Biochemist: The target is a protein-glutamate methylesterase from Selenomonas: MQTVITGLPENFPCPVVVVQHMPAGFTNALAGRLHSVSRVQVREARDGDLLEPGCVYIAPGSHHLRVLHEAGARRIALSDEPPVGNHRPAVNVMYDSVAHLGKDVVAVILTGMGSDGREGMRKIKENGGYCIAQDEATCVVYGMPKSVIDAGLADEICPLPQIAQAIEAAVRR

The starting binder is a nanobody, numbered sequentially rather than by an antibody scheme: QLQLVESGGGLVQAGGSMRLSCAASRNIDIDIWGWHRQAPGKQRELVAKIVDGRASYADSVKGRFTISRDNTKNTVYLQMNSLKVEDTAVYYCAAYSVAYDLFYWGQGTQVTVSS

Here is the predicted structure of the unmutated complex.
């Protein structure tokens, strides 16, 4: 994640929403760390936050995160529904909330255990979104990327050091 | 694969002290260490964390507990002083490596504070 977020240029033209499988308190520390080493703004997401270009929003541990669309604006909604697939936050919950945006979505899956995000990414891809998976060689745990690659969902399979550039290229297409 | 192993738990009288340790099984950069606890019938809660040498604490333990790390080892410690019966819980070590995007829990160690 740090390699990807620090690779984003100052004035990156899109908001970025991140789900990491972490408990409360750790997600705040992660956001602060990433903010200090990045050219973009990084923060722990708050309920009602408006999505702004050049800002990265980390889903707070112990909450689900969705992106809602209201009156031409995109904002964060946090909720305390039960874990999905034993995760709160779950990648699938966040992906499901943006899947209808079609071509406006670039979805990225990085190293991680399990298969959370596969079904959400399927919906994103079916609606014309662009899907990037981390390659096996650079994964520490080749679980979540494997699950989407095996399902044929990845439009691009990238080594970790190249993913920020792949994101930038994808958002400009 | 990273494993975290806690040690140092056990039985202690109220007012006493105890030190917990947690060692990572691999020599990788850990960016965030934490201690959590889970009392019977309660949710697991963050007790202390350390990020780049900066410690923070839950209000319930502030001034009594100290988190520290050995910068030459993959080990984090929790020094618990002035223990109360309310501190009785299973204590879990947690670690996160930003470079590898890996978060791990330890197996837990029981701390029991008797009155």

Where do they meet?

Structural biologist: Every structure and binding effect we discuss is computed, not measured. The site spans the target's helical A29, L30 and R33, its loop from Q20 to F26, its N-terminus, and V140 and V141. Target F26 is surrounded by binder I32, H36, A94, Y96 and F103.

Biochemist: What happens with Y96V and Y100R, both in the binder's CDR3?

Structural biologist: That design comes out behind the start in the prediction. Y96 lies against target M22, F26 and L30, and Y100 against target V140, whereas the variant has no reliable pose. A shorter side chain and a new charge may suit these nonpolar surfaces poorly, but their effects can't be separated. The start remains our template, the best design so far.

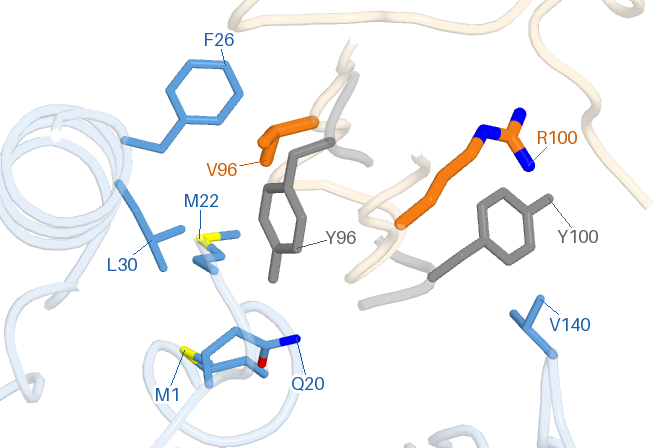
Binder Y96V and Y100R, with old side chains gray, new ones orange, and target residues including M22, F26, L30 and V140 blue. Only one of the repeated predictions is pictured each time, with dashes for its possible hydrogen bonds; some don't hold up in repeat predictions, and the text doesn't count them.

Biochemist: And I32K in CDR1 with F103W in CDR3?

Structural biologist: Predicted binding is greatly reduced. In the template, I32 touches target F26 and A29, while F103 rests on target M22, P23 and F26. The variant can't be placed with confidence. Burying a lysine could be costly, though the larger ring may also contribute.

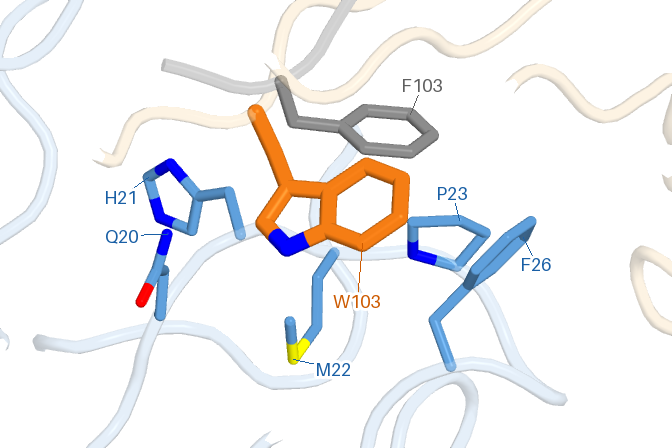
Binder F103W beside target M22, P23 and F26.

Biochemist: How about Y96F with Y100L?

Structural biologist: Predicted binding is essentially unchanged, so the template stays. F96 keeps the tyrosine's contacts with target M22, F26 and L30, suggesting that the hydroxyl is dispensable. L100 only grazes target T111 and V140, where Y100 sits against V140.

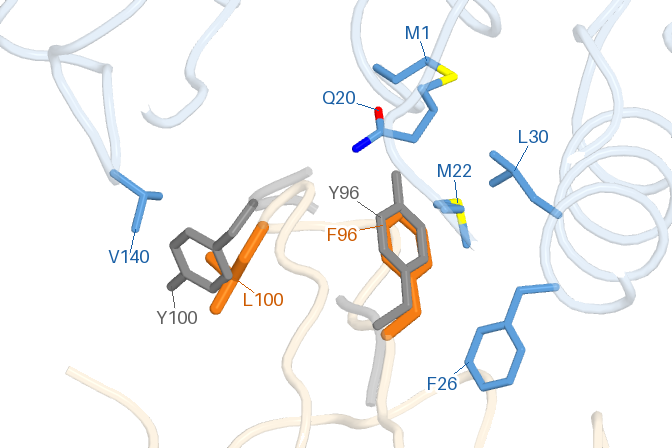
Binder Y96F and Y100L with target M22, F26, L30 and V140.

Biochemist: What does F103W do alone?

Structural biologist: It scores far below the template. Phenylalanine's fit against target M22, P23 and F26 gives way to an uncertain pose. With these neighbors, the bulkier indole apparently isn't accommodated, and it needs no lysine at binder position 32 to do harm.

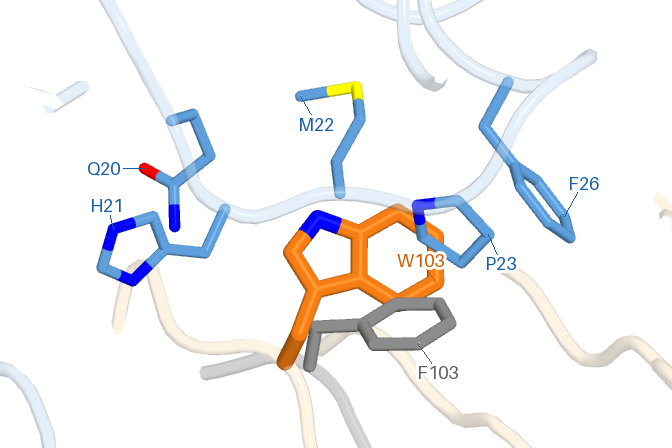
Binder F103W at the target loop containing Q20, M22, P23 and F26.

Biochemist: What about D101S in CDR3?

Structural biologist: It comes out about level in the prediction and isn't kept. Like aspartate, serine touches target M1 and hydrogen-bonds to its backbone. Target Q20 gains hydrogen bonds from the S101 backbone and binder Y96. These bring no evident benefit, perhaps because they merely replace bonds to water.

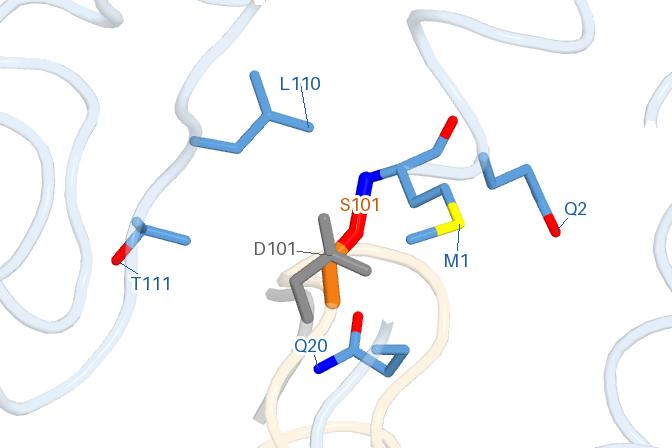
Binder D101S near target M1, Q2 and Q20.

Biochemist: Suppose CDR3 takes A94Y and V98A.

Structural biologist: The pair is expected to hurt badly. A94 sits against target F26 and V98 against target Q2, and no dependable pose emerges after the change. Tyrosine may crowd F26, or alanine may fall short of Q2, but neither substitution is tested alone.

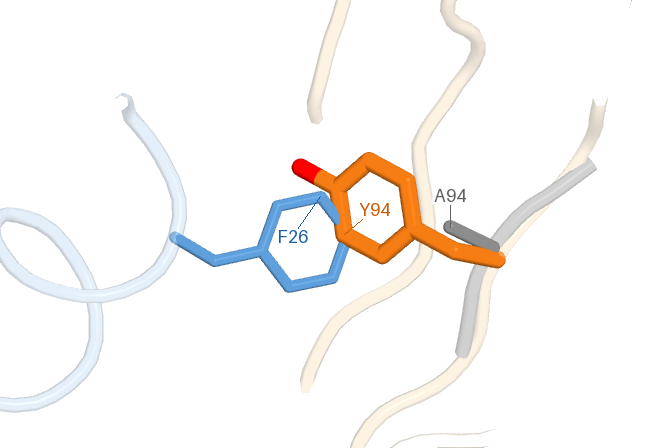
Binder A94Y laid onto the earlier design's pose, beside target F26.

Biochemist: And A99Y with D101T, in the same loop?

Structural biologist: Predicted binding is reduced. A99 has no consistent target contact, while D101 bonds to the backbone of target M1. The variant's placement is uncertain, so contacts can't say whether the added ring or the branched threonine is responsible.

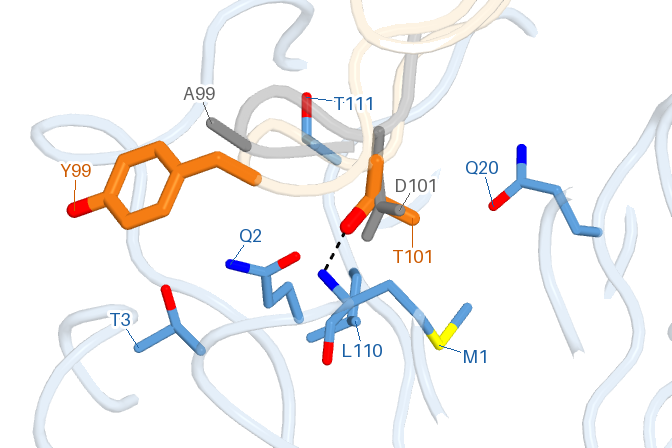
Binder A99Y and D101T near target M1, Q2, T3 and Q20.

Biochemist: How does K49G in CDR2 fare with F103K?

Structural biologist: It comes out far behind in the prediction, with no trustworthy pose. K49 hydrogen-bonds to the backbone of target G25 and touches target A29, and glycine has no side chain to offer there. F103K meanwhile puts a charge where a ring meets nonpolar target M22, P23 and F26. Either could be damaging.

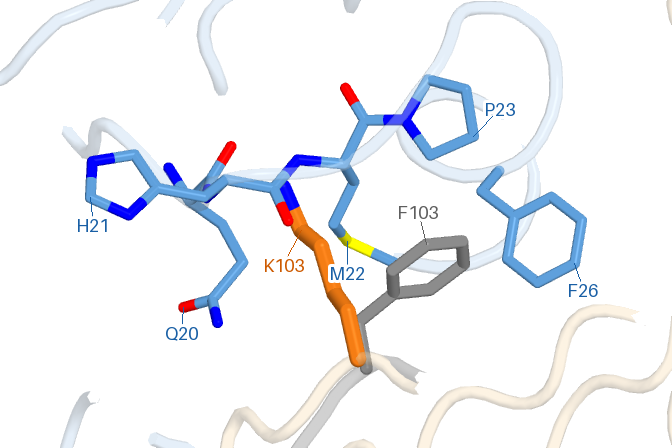
Binder F103K laid onto the earlier design's pose, near target M22, P23 and F26.

Biochemist: What about I32M?

Structural biologist: Predicted binding is improved, and this design becomes the template. Methionine keeps isoleucine's contacts with target F26 and A29 and also reaches target L30. Its longer, flexible side chain plausibly follows the nonpolar helix surface better. Elsewhere, the backbone of binder D101 gains a hydrogen bond to target Q20, and binder Y96 loses touch with target F26.

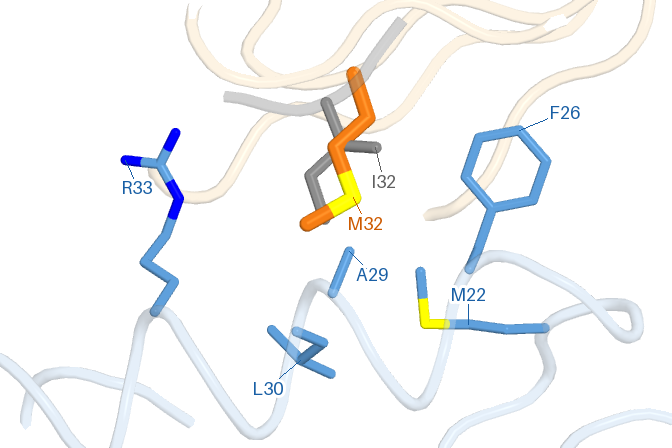
Binder I32M beside target F26, A29 and L30.

Biochemist: And Y96W on that template?

Structural biologist: It scores below the template and is dropped. Tryptophan meets target M22 and L30, just as tyrosine does, while binder D101 loses its backbone hydrogen bond to target Q20. The larger ring may disturb CDR3 without finding a new partner.

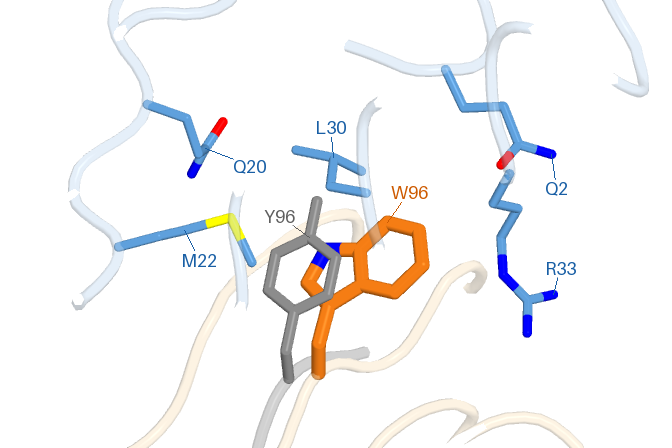
Binder Y96W near target Q20, M22 and L30.

Biochemist: What does M32V do?

Structural biologist: It is expected to hurt a great deal. Methionine spans target F26, A29 and L30, while the valine design has no convincing pose. Reach seems to matter here, since valine is shorter than isoleucine, which itself misses L30.

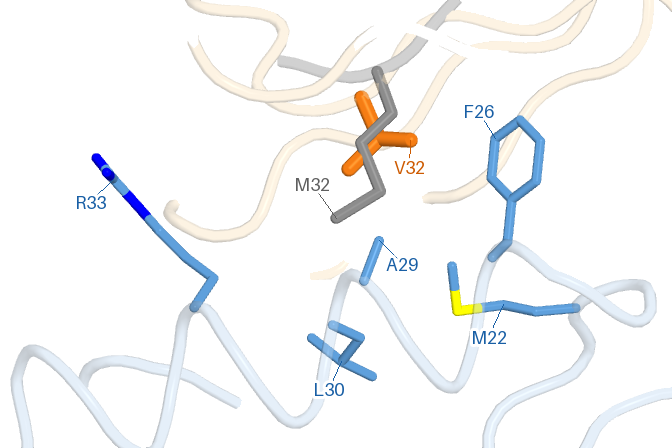
Binder M32V with target F26, A29 and L30.

Biochemist: How about D31H in CDR1?

Structural biologist: Predicted binding is about the same, so D31 stays. Aspartate forms a salt bridge with target R33, and histidine still leans on that arginine while hydrogen-bonding to it. A polar partner appears sufficient, even without the negative charge.

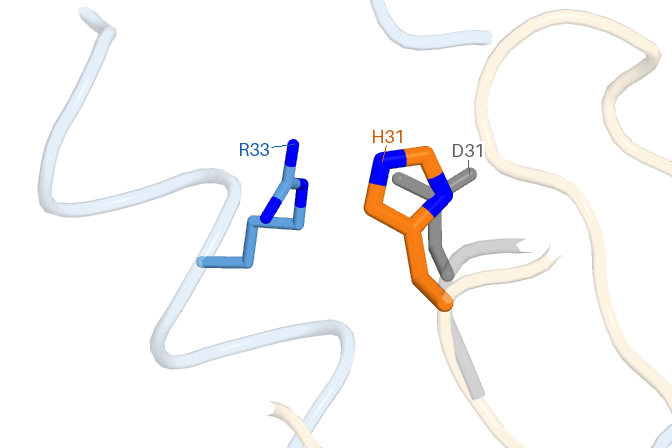
Binder D31H beside target R33.

Biochemist: What happens with Y96W and F103W together?

Structural biologist: The design comes out ahead in the prediction and becomes the template, retaining M32. W96 keeps target M22 and L30 and adds Q20. W103 covers target M22, P23 and F26, as phenylalanine does. Around them, binder V51 now meets target F26, and binder D101 bonds to the backbone of target Q2. D101's backbone bond to Q20 is lost, as is binder V98's contact with Q2.

Each tryptophan hurts when introduced singly, so the rings may settle into a shared arrangement around target M22. However, F103W alone appears only in the I32 background, so its rescue could come from M32, W96 or both.

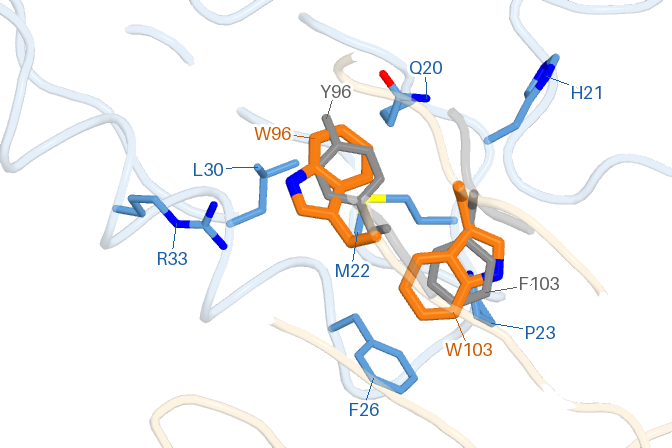
Binder Y96W and F103W with target Q20, M22, P23, F26 and L30.

Biochemist: And W96P?

Structural biologist: It scores about level with the template, which keeps W96. Proline gives up the contacts with target Q20, M22 and L30 and makes no steady ones. Binder A99 gains a backbone-to-backbone hydrogen bond with target Q2, and binder Y100 leaves target V140 for L30, its backbone bonding to Q20. Binder H36 and L46 lose contact with target F26. CDR3 seems to compensate by rearranging, with Y100 taking over part of the tryptophan's role.

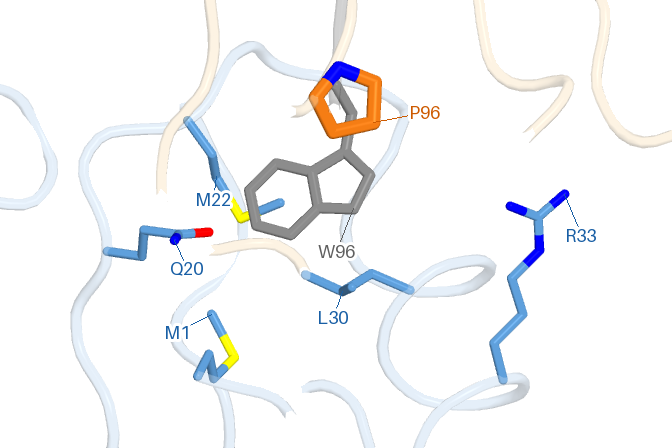
Binder W96P near target Q20, M22 and L30.

Biochemist: What about D101E with W103L?

Structural biologist: Predicted binding is sharply reduced, and the template stands. D101 bonds to the backbone of target Q2 and W103 lies over target M22, P23 and F26, but the variant can't be positioned reliably. Leucine may cover too little of that surface, or glutamate may be too long for the hydrogen bond.

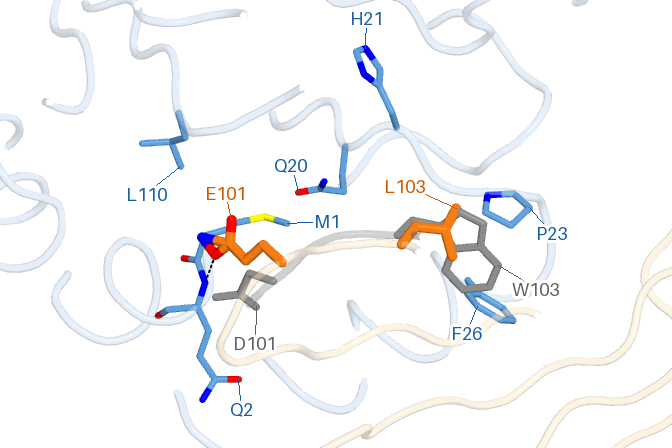
Binder D101E and W103L near target Q2, P23 and F26.

Biochemist: Which design is best overall?

Structural biologist: The one carrying I32M, Y96W and F103W. It comes out far ahead of the start in the prediction, with a moderately confident interface. Its sequence is: QLQLVESGGGLVQAGGSMRLSCAASRNIDIDMWGWHRQAPGKQRELVAKIVDGRASYADSVKGRFTISRDNTKNTVYLQMNSLKVEDTAVYYCAAWSVAYDLWYWGQGTQVTVSS

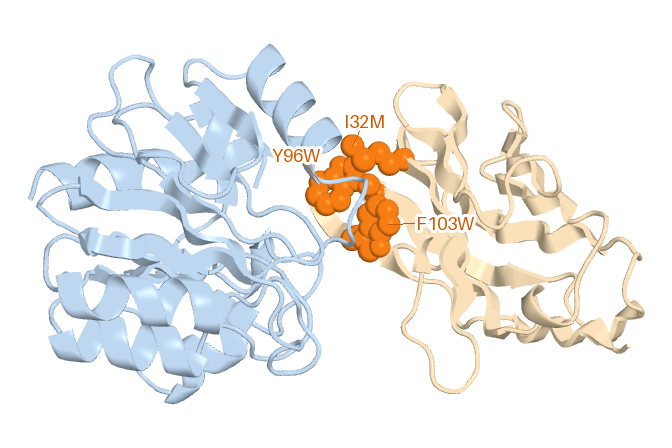
The whole final complex, with the target pale blue, the binder pale orange, and the I32M, Y96W and F103W side chains as orange spheres.

Biochemist: So what does this target want from a binder?

Structural biologist: The predictions favor nonpolar cover over target M22, P23, F26, A29 and L30. At binder position 32 they favor methionine, long enough to reach L30. Position 103 does best with an aromatic ring, with tryptophan favored only alongside M32 and W96. Position 96 depends on its surroundings, and even proline is tolerated when the loop rearranges.

Around that core, binder 31 accepts aspartate or histidine opposite target R33, and binder 101 accepts aspartate or serine against the target's N-terminal backbone.

The predictions argue against valine at 32, and against either tryptophan introduced singly in the backgrounds tried. Lysine at 32 or 103, leucine at 103, bulk at 94 and loss of K49 are also suspect, though each appears only with another substitution. Above all, they favor side chains that fit together around target M22 and F26, so neighboring positions are best judged in combination.